# Reading a nanobody interface on an HNH nuclease domain protein, substitution by substitution

The target is an HNH nuclease domain-containing protein from Actinomycetota, and the sequence here may be only one domain of it. HNH nucleases are a broad family of metal-dependent enzymes that cut DNA.

Target sequence: MFTKPLRELTLTEALTPTPGRLACLRPAALMGGQFLPGAIACRAAVGATITRIVHPGQAPPEPRYRPSKKLADFVRCRDMTCRFPGCKVPATNCDVDHTIPWPYGPTAASNLKCLCRRHHLLKTFWGGESGWRERQLDDGTIVWTAPDGRTHATTPGSRLLFPELSEPTAKVVTAETPVSHTAGLTVPRRKRTRAEDRARRIQSERESNDPWN

The binder is a nanobody (VHH), numbered sequentially along the chain rather than by an antibody scheme.

Starting binder: QVQLQESGGGLVQAGGSLRLSCAASGGTFRLLIMGWFRQAPGKEREFVAASFKDGDSTYYADSVRGRFTISRDNAKNTVYLEMNSLKPEDTAVYYCAALRDRGYTPKGEDYELFWGQGTQVTVSS

Predicted complex (target, then binder):
């Protein structure tokens, strides 16, 4: 199965110098989930940068906290918007968030989603058993549990026009299942060695003095 | 290095009102996400209210919505919790919290969390 490039993305596809490429056969999708007719997308794409998006398939987890550009671009194109229920912030304006926190949760497509800065901070601040919680499926479905216990499932924004981007990715493998997977401001459980905690504290202090923080 | 100091706790009768204050120092207050948490005896700490740095985005736990109001005064580096129509179930130690957004970092701690020492609120029947 071949996945086509989807970054601004159907605009980008319309301009891809692929042999036998037929202009404007498919609608374009904007980051934000809106659609453009293929002819309009072709005109708007003049002078655009073209990036190919590759579905990761069963690729193993990446060894770092930060996803590679390739993986981050896939996640953004799959999601198209912030994955918080009802949010339409374009994925280009989102963080790529670990559903199961690093390092317990891997840097892999089945554990990465787009959240805008506001909803990323909200989940962090108002998380845990009394807050917002989420669970991610291998097809990019996110099941949210609100503080009142109600659930909200969201699907990837790309599913309608580009269902190939929602084809399952590798299953998440963790070192252990968290006893209480509290992502918010509940009392932290020790998830790292003391050396790792000390290193993060030192880095946090240095970055707090950075004028961009 | 952000330091938080709560005040305004005490004993109040059911149906009464109380205003908590939290003074922040050691950081740029208007860039902090400020919130209140509470912990009743034998229970885990729970979210009460939050005010995001934009000033206009506020969030409340369902148990307090309509009765409690969070507000902030950036000139005084202070966040407030106005508690009205208090119930015995609101009896807890109330903690001020601040979340500093550090941006996307190479090592994964994108946020820094700070806690106050807590103030007791007791609502009698």
């Amino acid at each position: 199965m071949f996945t086509k490039p989807l970054r601004e993305l159907t605009l980008t596809e319309a301009l891809t110098p692929t042999p036998g490429r037929l202009a404007c056969l498919r609608p374009a999708a904007l980051m934000g989930g809106q659609f453009l007719p293929g002819a309009i997308a072709c005109r708007a794409a003049v002078g655009a940068t073209i990036t190919r998006i590759v579905h990761p398939g069963q690729a193993p987890p990446e060894p770092r906290y930060r996803p590679s550009k390739k993986l981050a671009d896939f996640v953004r194109c799959r999601d198209m918007t912030c994955r918080f229920p009802g949010c339409k912030v374009p994925a280009t304006n989102c963080d790529v968030d670990h559903t199961i926190p690093w390092p317990y949760g891997p840097t892999a497509a089945s554990n990465l989603k787009c959240l805008c800065r506001r909803h990323h901070l909200l989940k962090t601040f108002w998380g845990g058993e009394s807050g917002w919680r989420e669970r991610q499926l291998d097809d990019g479905t996110i099941v949210w549990t609100a503080p009142d216990g109600r659930t909200h499932a969201t699907t990837p924004g790309s599913r309608l026009l580009f269902p190939e981007l929602s084809e399952p990715t590798a299953k998440v493998v963790t070192a252990e299942t968290p006893v209480s997977h509290t992502a918010g401001l509940t009392v932290p459980r020790r998830k790292r060695t003391r050396a790792e905690d000390r290193a993060r504290r030192i880095q946090s202090e240095r970055e707090s003095n950075d004028p961009w923080n | 290095q952000v330091q938080l100091q709560e005040s305004g706790g005490g004993l109040v009768q059911a149906g009464g009102s109380l205003r908590l204050s939290c003074a922040a120092s050691g950081g740029t207050f208007r860039l902090l996400i400020m919130g209140w948490f509470r912990q009743a005896p034998g229970k885990e700490r729970e979210f009460v209210a939050a005010s995001f740095k934009d000033g206009d985005s506020t969030y409340y736990a369902d148990s307090v919505r309509g009765r409690f109001t969070i507000s902030r005064d950036n000139a005084k580096n202070t966040v407030y919790l106005e508690m009205n129509s208090l119930k015995p179930e609101d009896t807890a130690v109330y903690y001020c919290a601040a979340l500093r957004d550090r941006g996307y970092t190479p090592k994964g701690e994108d946020y820094e969390l700070f806690w106050g020492q807590g103030t007791q609120v007791t609502v009698s029947s």

The site centers on a target helix running from R117 to F125. It offers two arginines (R117, R118) beside a greasy strip (L121, L122, F125), with W126 just beyond and the loop residues Y65 and R66 to one side. In the starting model, binder residues I33, F52 and L99 cover the greasy strip, D54 and D101 pair with R118 and R117, and Y104, D110 and Y111 reach toward Y65, R66 and H120.

All structures and binding changes below are computed predictions; nobody has measured them. "The baseline" means the best design so far, and each variant is built from it.

## F52L and K107R

F52, in CDR2, packs on the target's R118, L121 and L122. K107, in CDR3, only grazes Y65. This variant shortens the first to leucine and swaps one cation for another at the second.

Predicted binding is strongly weakened relative to the baseline, which stays as it was. The model settles on no trustworthy pose, so there are no new contacts to read. Losing the aromatic ring over R118 and the leucines is a plausible reason, but the pair isn't separated here.

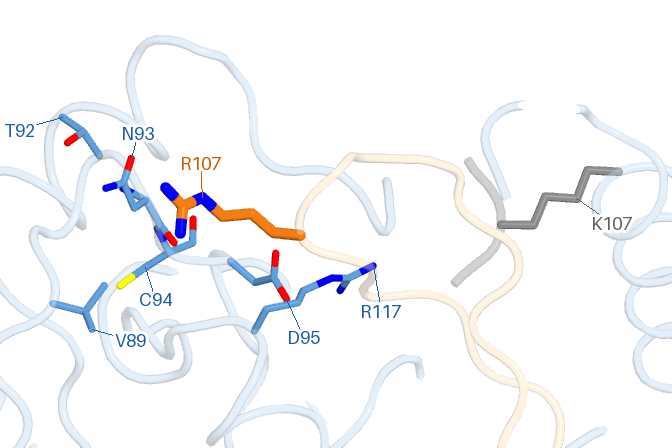
K107R with the variant laid onto the baseline's pose, near target residues D95 and R117; the old side chain is gray, the new one orange and the target blue. Each close-up shows one of several predicted models, with close polar atoms joined by dashes; the text goes by what most predictions agree on, which may be fewer bonds.

## Y104H and D110E

Both positions are in CDR3. Y104 packs on the target's Y65 and R66, and D110 hydrogen-bonds to Y65. The substitutions bring in a smaller, more polar ring and a longer acid.

The complex with this variant is predicted to bind more tightly than the baseline, so both substitutions are carried forward. The pose shifts: H104 sits loosely near Y65, D95, R117 and H120, while E110 has no steady partner. On paper that is a loss of contacts, so they don't explain the gain.

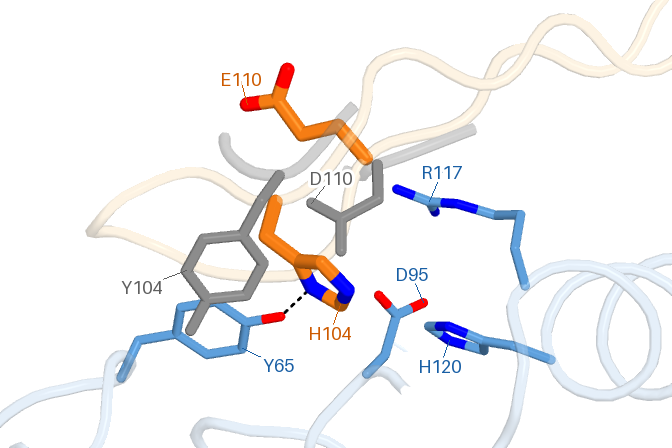
Y104H and D110E with the old binder laid onto the new pose, near target residues Y65, D95, R117 and H120.

## L32P and K107R

L32, in CDR1, has no steady contact with the target, and K107 still only grazes Y65. K107R returns here, this time beside a proline at 32.

Placed in the baseline, the pair is predicted to shift binding favorably, and by a large margin. Both substitutions are carried forward. In the shifted pose P32 packs on the target's L121, and so does Y111, while D101 gives up its own packing there. R107 now skims E205, R206, S208, N209 and P211 as well as Y65. A nonpolar residue meeting L121 is a reasonable part of the story, though this variant alone can't apportion the gain.

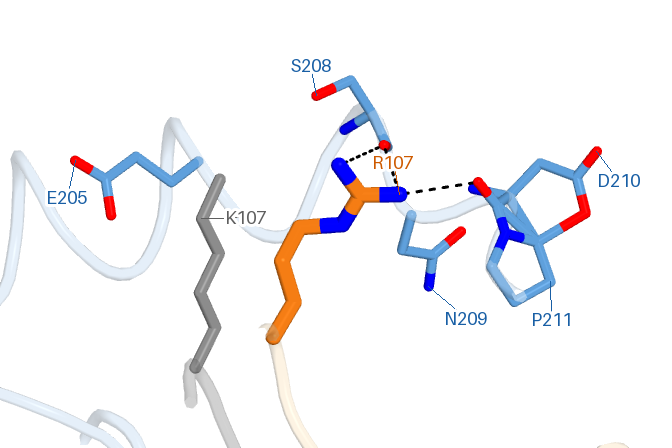
K107R with the old binder laid onto the new pose, near target residues E205, S208, N209, D210 and P211.

## K53E and H104Y

K53, in CDR2, has no steady target contact, and H104 lies lightly against R66. This variant reverses the charge at 53 and restores tyrosine at 104.

Predicted binding is about unchanged relative to the baseline, which is kept. Y104 again packs on Y65 and R66, yet the extra contact brings no predicted benefit. E53 touches nothing, which fits a position where charge matters little.

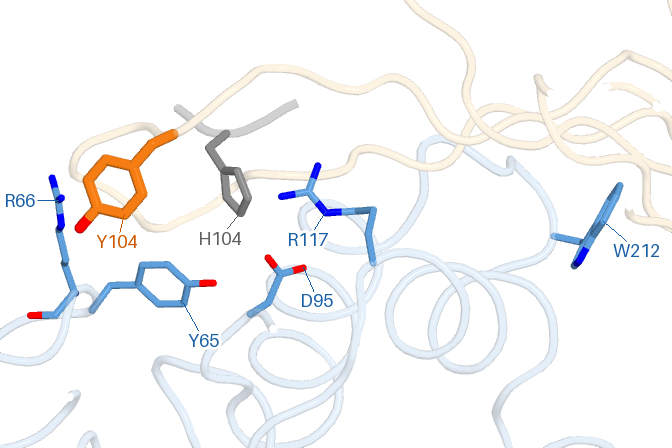
H104Y near target residues Y65, R66, D95 and R117.

## H104Y and R107K

Here H104, light against R66, becomes tyrosine again, and R107, skimming Y65 and the E205 to P211 stretch, goes back to lysine.

The complex with this variant is predicted to bind about as tightly as the baseline, which stays. Y104 packs on R66. K107 loses the E205 to P211 stretch and grazes Y65 and the target's W102 instead. The binder's E44 also moves away from the target's E129, a like charge. R107's wide but light contacts seem to be worth little by themselves.

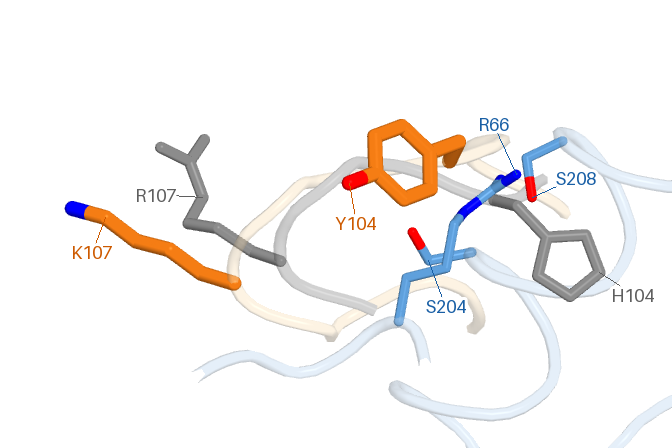
H104Y and R107K with the old binder laid onto the new pose, near target residues R66, S204 and S208.

## S57D and A97G

S57, in CDR2, hydrogen-bonds to the target's R118. A97, at the base of CDR3, packs on F125. The variant puts an acid at 57 and removes a methyl group at 97.

Placed in the baseline, the pair is predicted to leave binding about where it was, so neither is adopted. D57 forms a salt bridge with R118 and packs on it, while G97 only brushes F125. A gain at one position may be offsetting a loss at the other, but that is a guess.

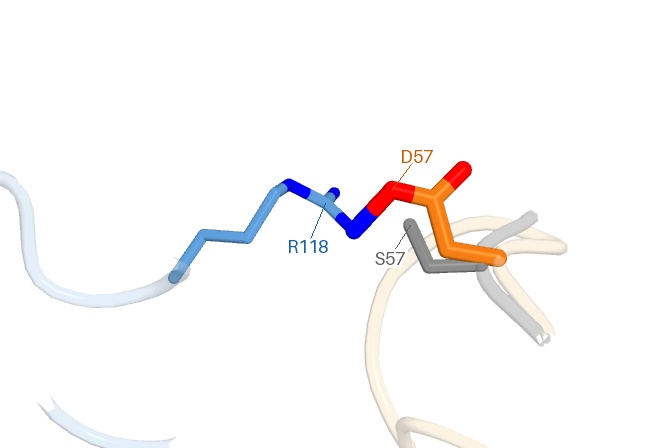
S57D with the old binder laid onto the new pose, near target residue R118.

## S57A and G103D

S57 is tested again, this time losing its hydroxyl and so its hydrogen bond to R118. G103, in CDR3, has no steady target contact and becomes aspartate.

Predicted binding is about unchanged relative to the baseline, which remains. A57 only brushes R118, and D103 touches nothing steadily. The hydrogen bond from S57 therefore looks dispensable in the model.

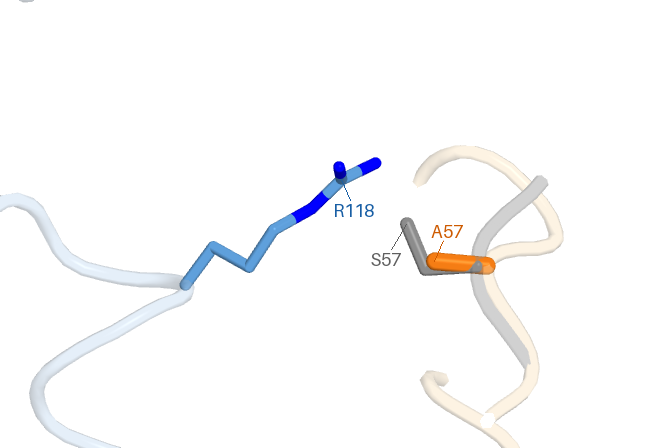
S57A with the old binder laid onto the new pose, near target residue R118.

## F52V and Y59N

F52 packs on R118, L121 and L122, and Y59, also in CDR2, packs on L122. This variant trims the first to valine and replaces the second's ring with a small polar amide.

The complex with this variant is predicted to bind far less tightly than the baseline, which stays. No reliable pose emerges. Both changes strip aromatic surface from the same greasy patch, the likely reason, with the blame unassigned.

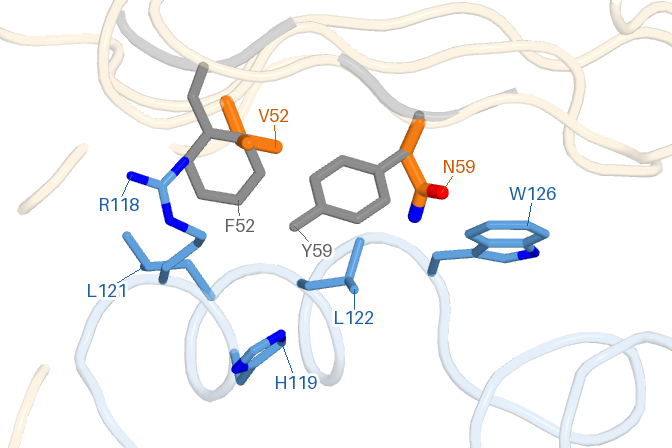
F52V and Y59N with the variant laid onto the baseline's pose, near target residues R118, L121, L122 and W126.

## F52Y and R107S

Now F52 keeps its ring and gains a hydroxyl, while R107 loses its charge and most of its length.

Placed in the baseline, the pair is predicted to leave binding about where it was, and the baseline is kept. Y52 still packs on R118 and L121, and its side chain hydrogen-bonds to the backbone of R118 and L122. S107 only grazes the target's W102. E44 and D62 both move off the like-charged E129 and D148. An aromatic side chain at 52 appears to be enough to hold the site.

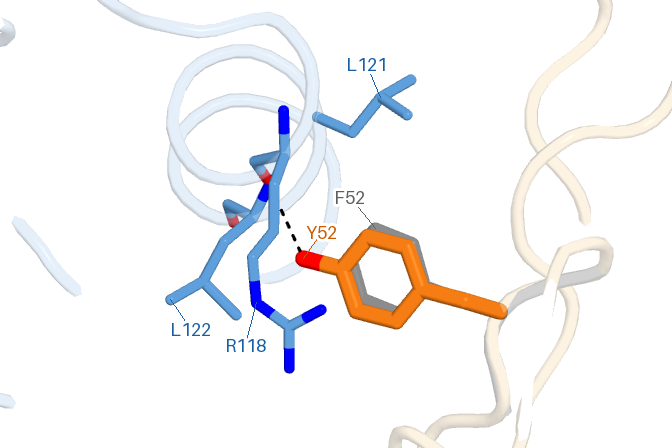
F52Y with the old binder laid onto the new pose, near target residues R118, L121 and L122.

## M34R and E110Y

M34, in CDR1, lightly touches F125, and E110 has no steady contact. The variant places a cation at 34 and an aromatic at 110.

Predicted binding is weakened relative to the baseline, which stays. Y110 finds a new partner, packing on the target's R192, while R34 still only brushes F125. A charge in place of a nonpolar side chain beside F125 may be the cost, but the two aren't isolated.

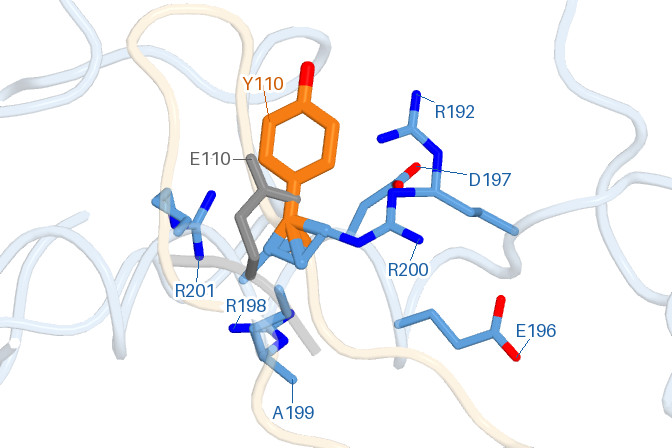
E110Y with the old binder laid onto the new pose, near target residues R192, E196, D197 and R198.

## G35F and Y59F

G35, in CDR1, lies lightly against F125, and Y59 packs on L122. The variant adds a large ring at 35 and removes only the hydroxyl at 59.

The complex with this variant is predicted to bind far less tightly than the baseline, which is kept. The model gives no dependable pose. The bulk added at 35 is the larger change and the likelier culprit, though that is an inference.

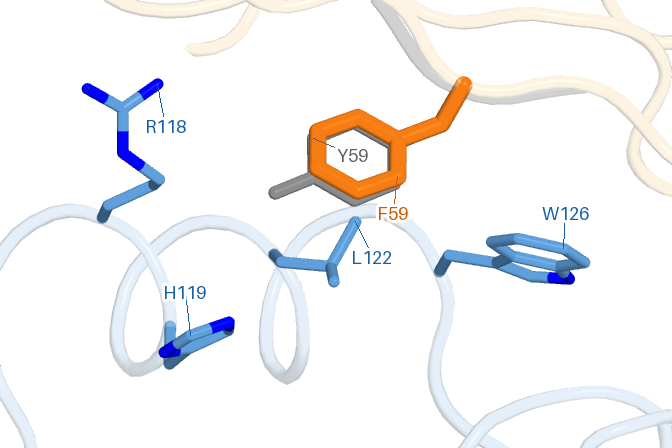
Y59F with the variant laid onto the baseline's pose, near target residues R118, L122 and W126.

## I33N and F52L

I33, in CDR1, packs on L121 and F125, and F52 covers R118, L121 and L122. The variant makes 33 polar and tries leucine at 52 again.

Placed in the baseline, the pair is predicted to shift binding unfavorably, by a large margin, so the baseline stays. Again the pose can't be trusted. A polar amide suits a greasy strip poorly, but F52L also accompanied a large predicted loss earlier, so I33N can't be judged alone.

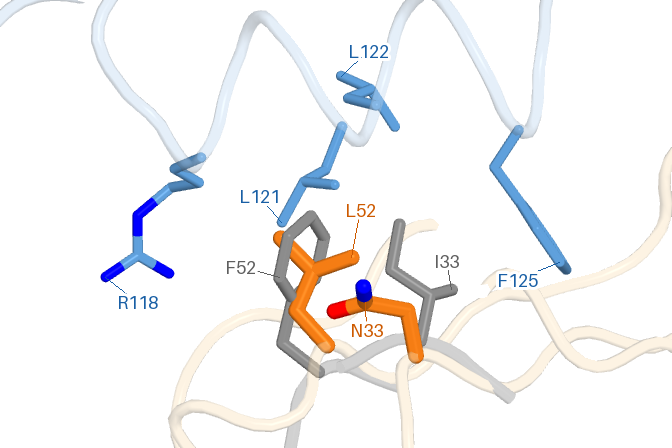
I33N and F52L with the variant laid onto the baseline's pose, near target residues R118, L121, L122 and F125.

## R102L and E110M

Neither R102 nor E110, both in CDR3, has a steady target contact. Each charged side chain becomes a nonpolar one.

Predicted binding is about unchanged relative to the baseline, which remains. M110 packs on H120, and the backbone of G108 hydrogen-bonds to Y65, while L102 touches nothing. The added contacts don't translate into a predicted gain.

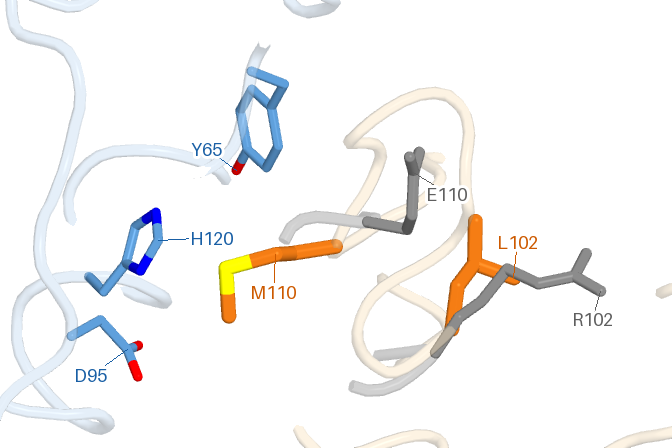
R102L and E110M with the old binder laid onto the new pose, near target residues Y65, D95 and H120.

## G35D and S57N

G35 lies against F125, and S57 hydrogen-bonds to R118. This variant introduces an acid at 35 and an amide at 57.

The complex with this variant is predicted to bind far less tightly than the baseline, which stays. There is no credible pose to inspect. Since position 57 took both alanine and aspartate without clear loss, suspicion falls on a charged, larger side chain at 35.

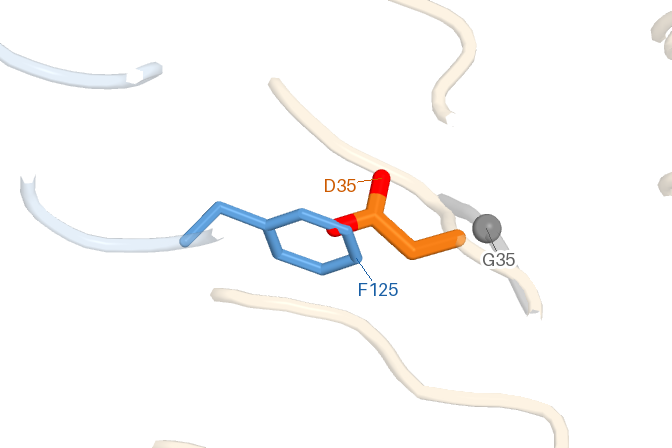
G35D with the variant laid onto the baseline's pose, near target residue F125.

## L99I and R107Y

L99, in CDR3, packs on L121 and T124, and R107 skims Y65 and the E205 to P211 stretch. One greasy side chain replaces another at 99, and an aromatic replaces the cation at 107.

Placed in the baseline, the pair is predicted to leave binding about where it was; the baseline is kept. I99 holds L121 and T124 and adds F125. Y107 grazes Y65 and W102. E109 ends up near the like-charged D97, while E44 moves off E129. Similar size and greasiness probably explain why 99 tolerates the swap.

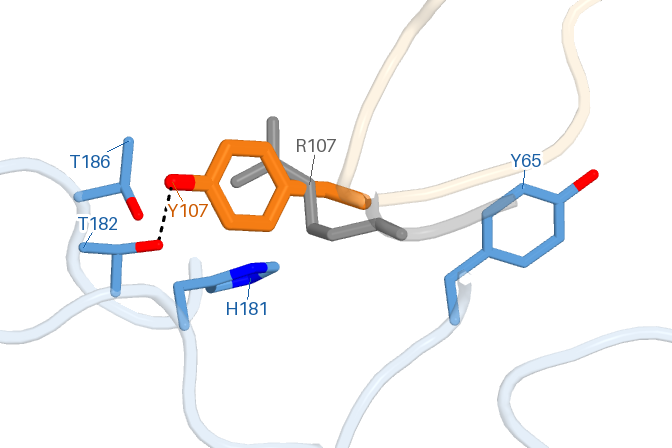
R107Y with the old binder laid onto the new pose, near target residues Y65, H181, T182 and T186.

## R107K and G108R

R107 goes to lysine once more, and its neighbor G108, which grazes Y65, becomes arginine.

Predicted binding is about unchanged relative to the baseline, which stays. K107 and R108 touch the target only lightly. E109 now hydrogen-bonds to Y65 and H120 but also nears D97, an unfavorable like charge, and D62 leaves D148. The contacts are reshuffled without a clear net effect.

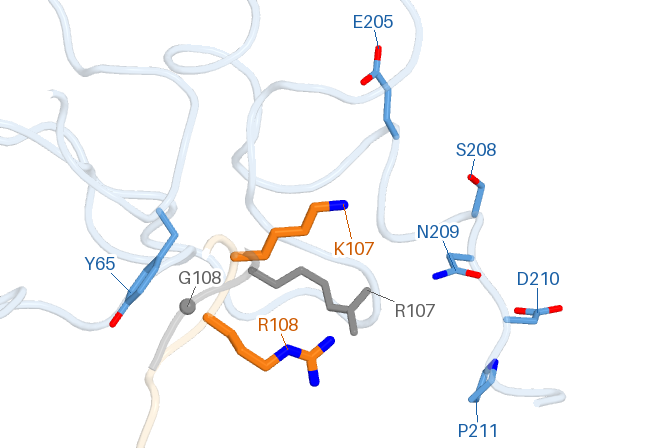
R107K and G108R near target residues Y65, E205, S208, N209 and P211.

## P32I and S57D

P32 packs on L121, and S57 hydrogen-bonds to R118. Isoleucine replaces the proline, and aspartate returns at 57.

The complex with this variant is predicted to bind less tightly than the baseline, which is kept. I32 still packs on L121, and D57 forms its salt bridge with R118, so the contacts don't explain the loss. Because S57D came without clear loss beside A97G, P32I is the likelier cause.

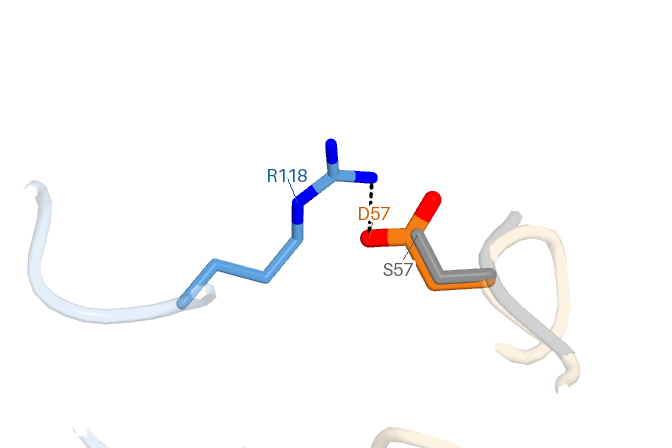
S57D with the old binder laid onto the new pose, near target residue R118.

## R102A and L113I

R102 has no steady contact, and L113, late in CDR3, packs on F125. The variant cuts 102 back to alanine and reshapes the greasy side chain at 113.

Placed in the baseline, the pair is predicted to leave binding about where it was, so the baseline stands. I113 loses its steady contact with F125, while E109 gains a hydrogen bond to H120. The contact from L113 seems not to be critical in the model.

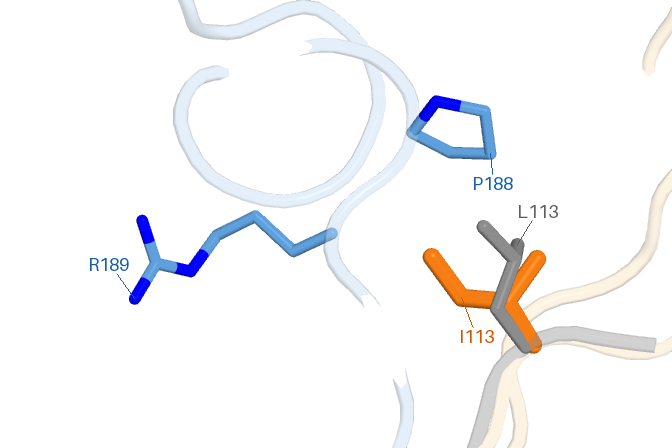
L113I with the old binder laid onto the new pose, near target residues P188 and R189.

## The final design

The best design overall carries L32P, Y104H, K107R and D110E. It is predicted to bind far more tightly than the starting binder, with moderate confidence in the modelled interface.

Final binder: QVQLQESGGGLVQAGGSLRLSCAASGGTFRLPIMGWFRQAPGKEREFVAASFKDGDSTYYADSVRGRFTISRDNAKNTVYLEMNSLKPEDTAVYYCAALRDRGHTPRGEEYELFWGQGTQVTVSS

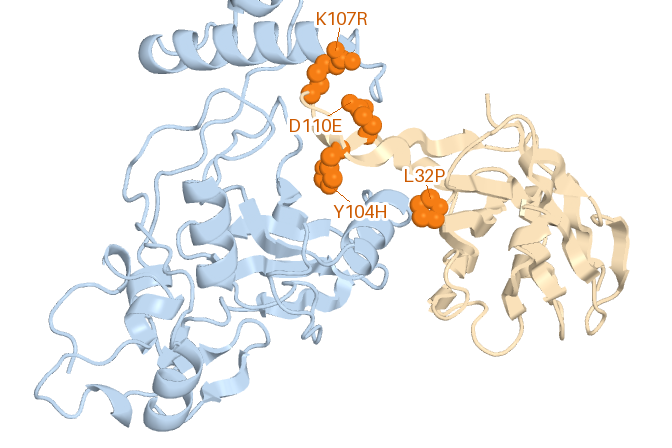
The whole final complex, with the target pale blue, the binder pale orange and the side chains that differ from the start as orange spheres.

## What this target wants from a binder

The predictions favor a greasy, partly aromatic surface over L121, L122 and F125. Position 52 is the clearest case: phenylalanine or tyrosine holds, while leucine and valine each come with a large predicted loss, always alongside another change. I33, Y59 and L99 cover the same strip. Isoleucine is tolerated at 99, while changes at 33 and 59 were tried only beside other suspect substitutions.

Position 35 appears to want glycine, since both phenylalanine and aspartate there accompany large predicted losses. Proline at 32 looks valuable: it arrived with the largest predicted gain, and returning its partner R107 to lysine later cost little. Replacing it with isoleucine coincided with a loss.

The acids D54 and D101 suit R118 and R117 by charge, though neither was varied, so their importance rests on modelled contacts alone. At 57, serine, alanine and aspartate all seem acceptable.

The outer part of CDR3 is forgiving. Positions 102, 104 and 107 accept varied side chains with little predicted change, and new contacts there often bring no benefit. The things to avoid are trimming the ring at 52, adding bulk or charge at 35 and, more tentatively, putting a cation at 34. Counting contacts is a poor guide here; keeping the greasy core intact is the safer bet.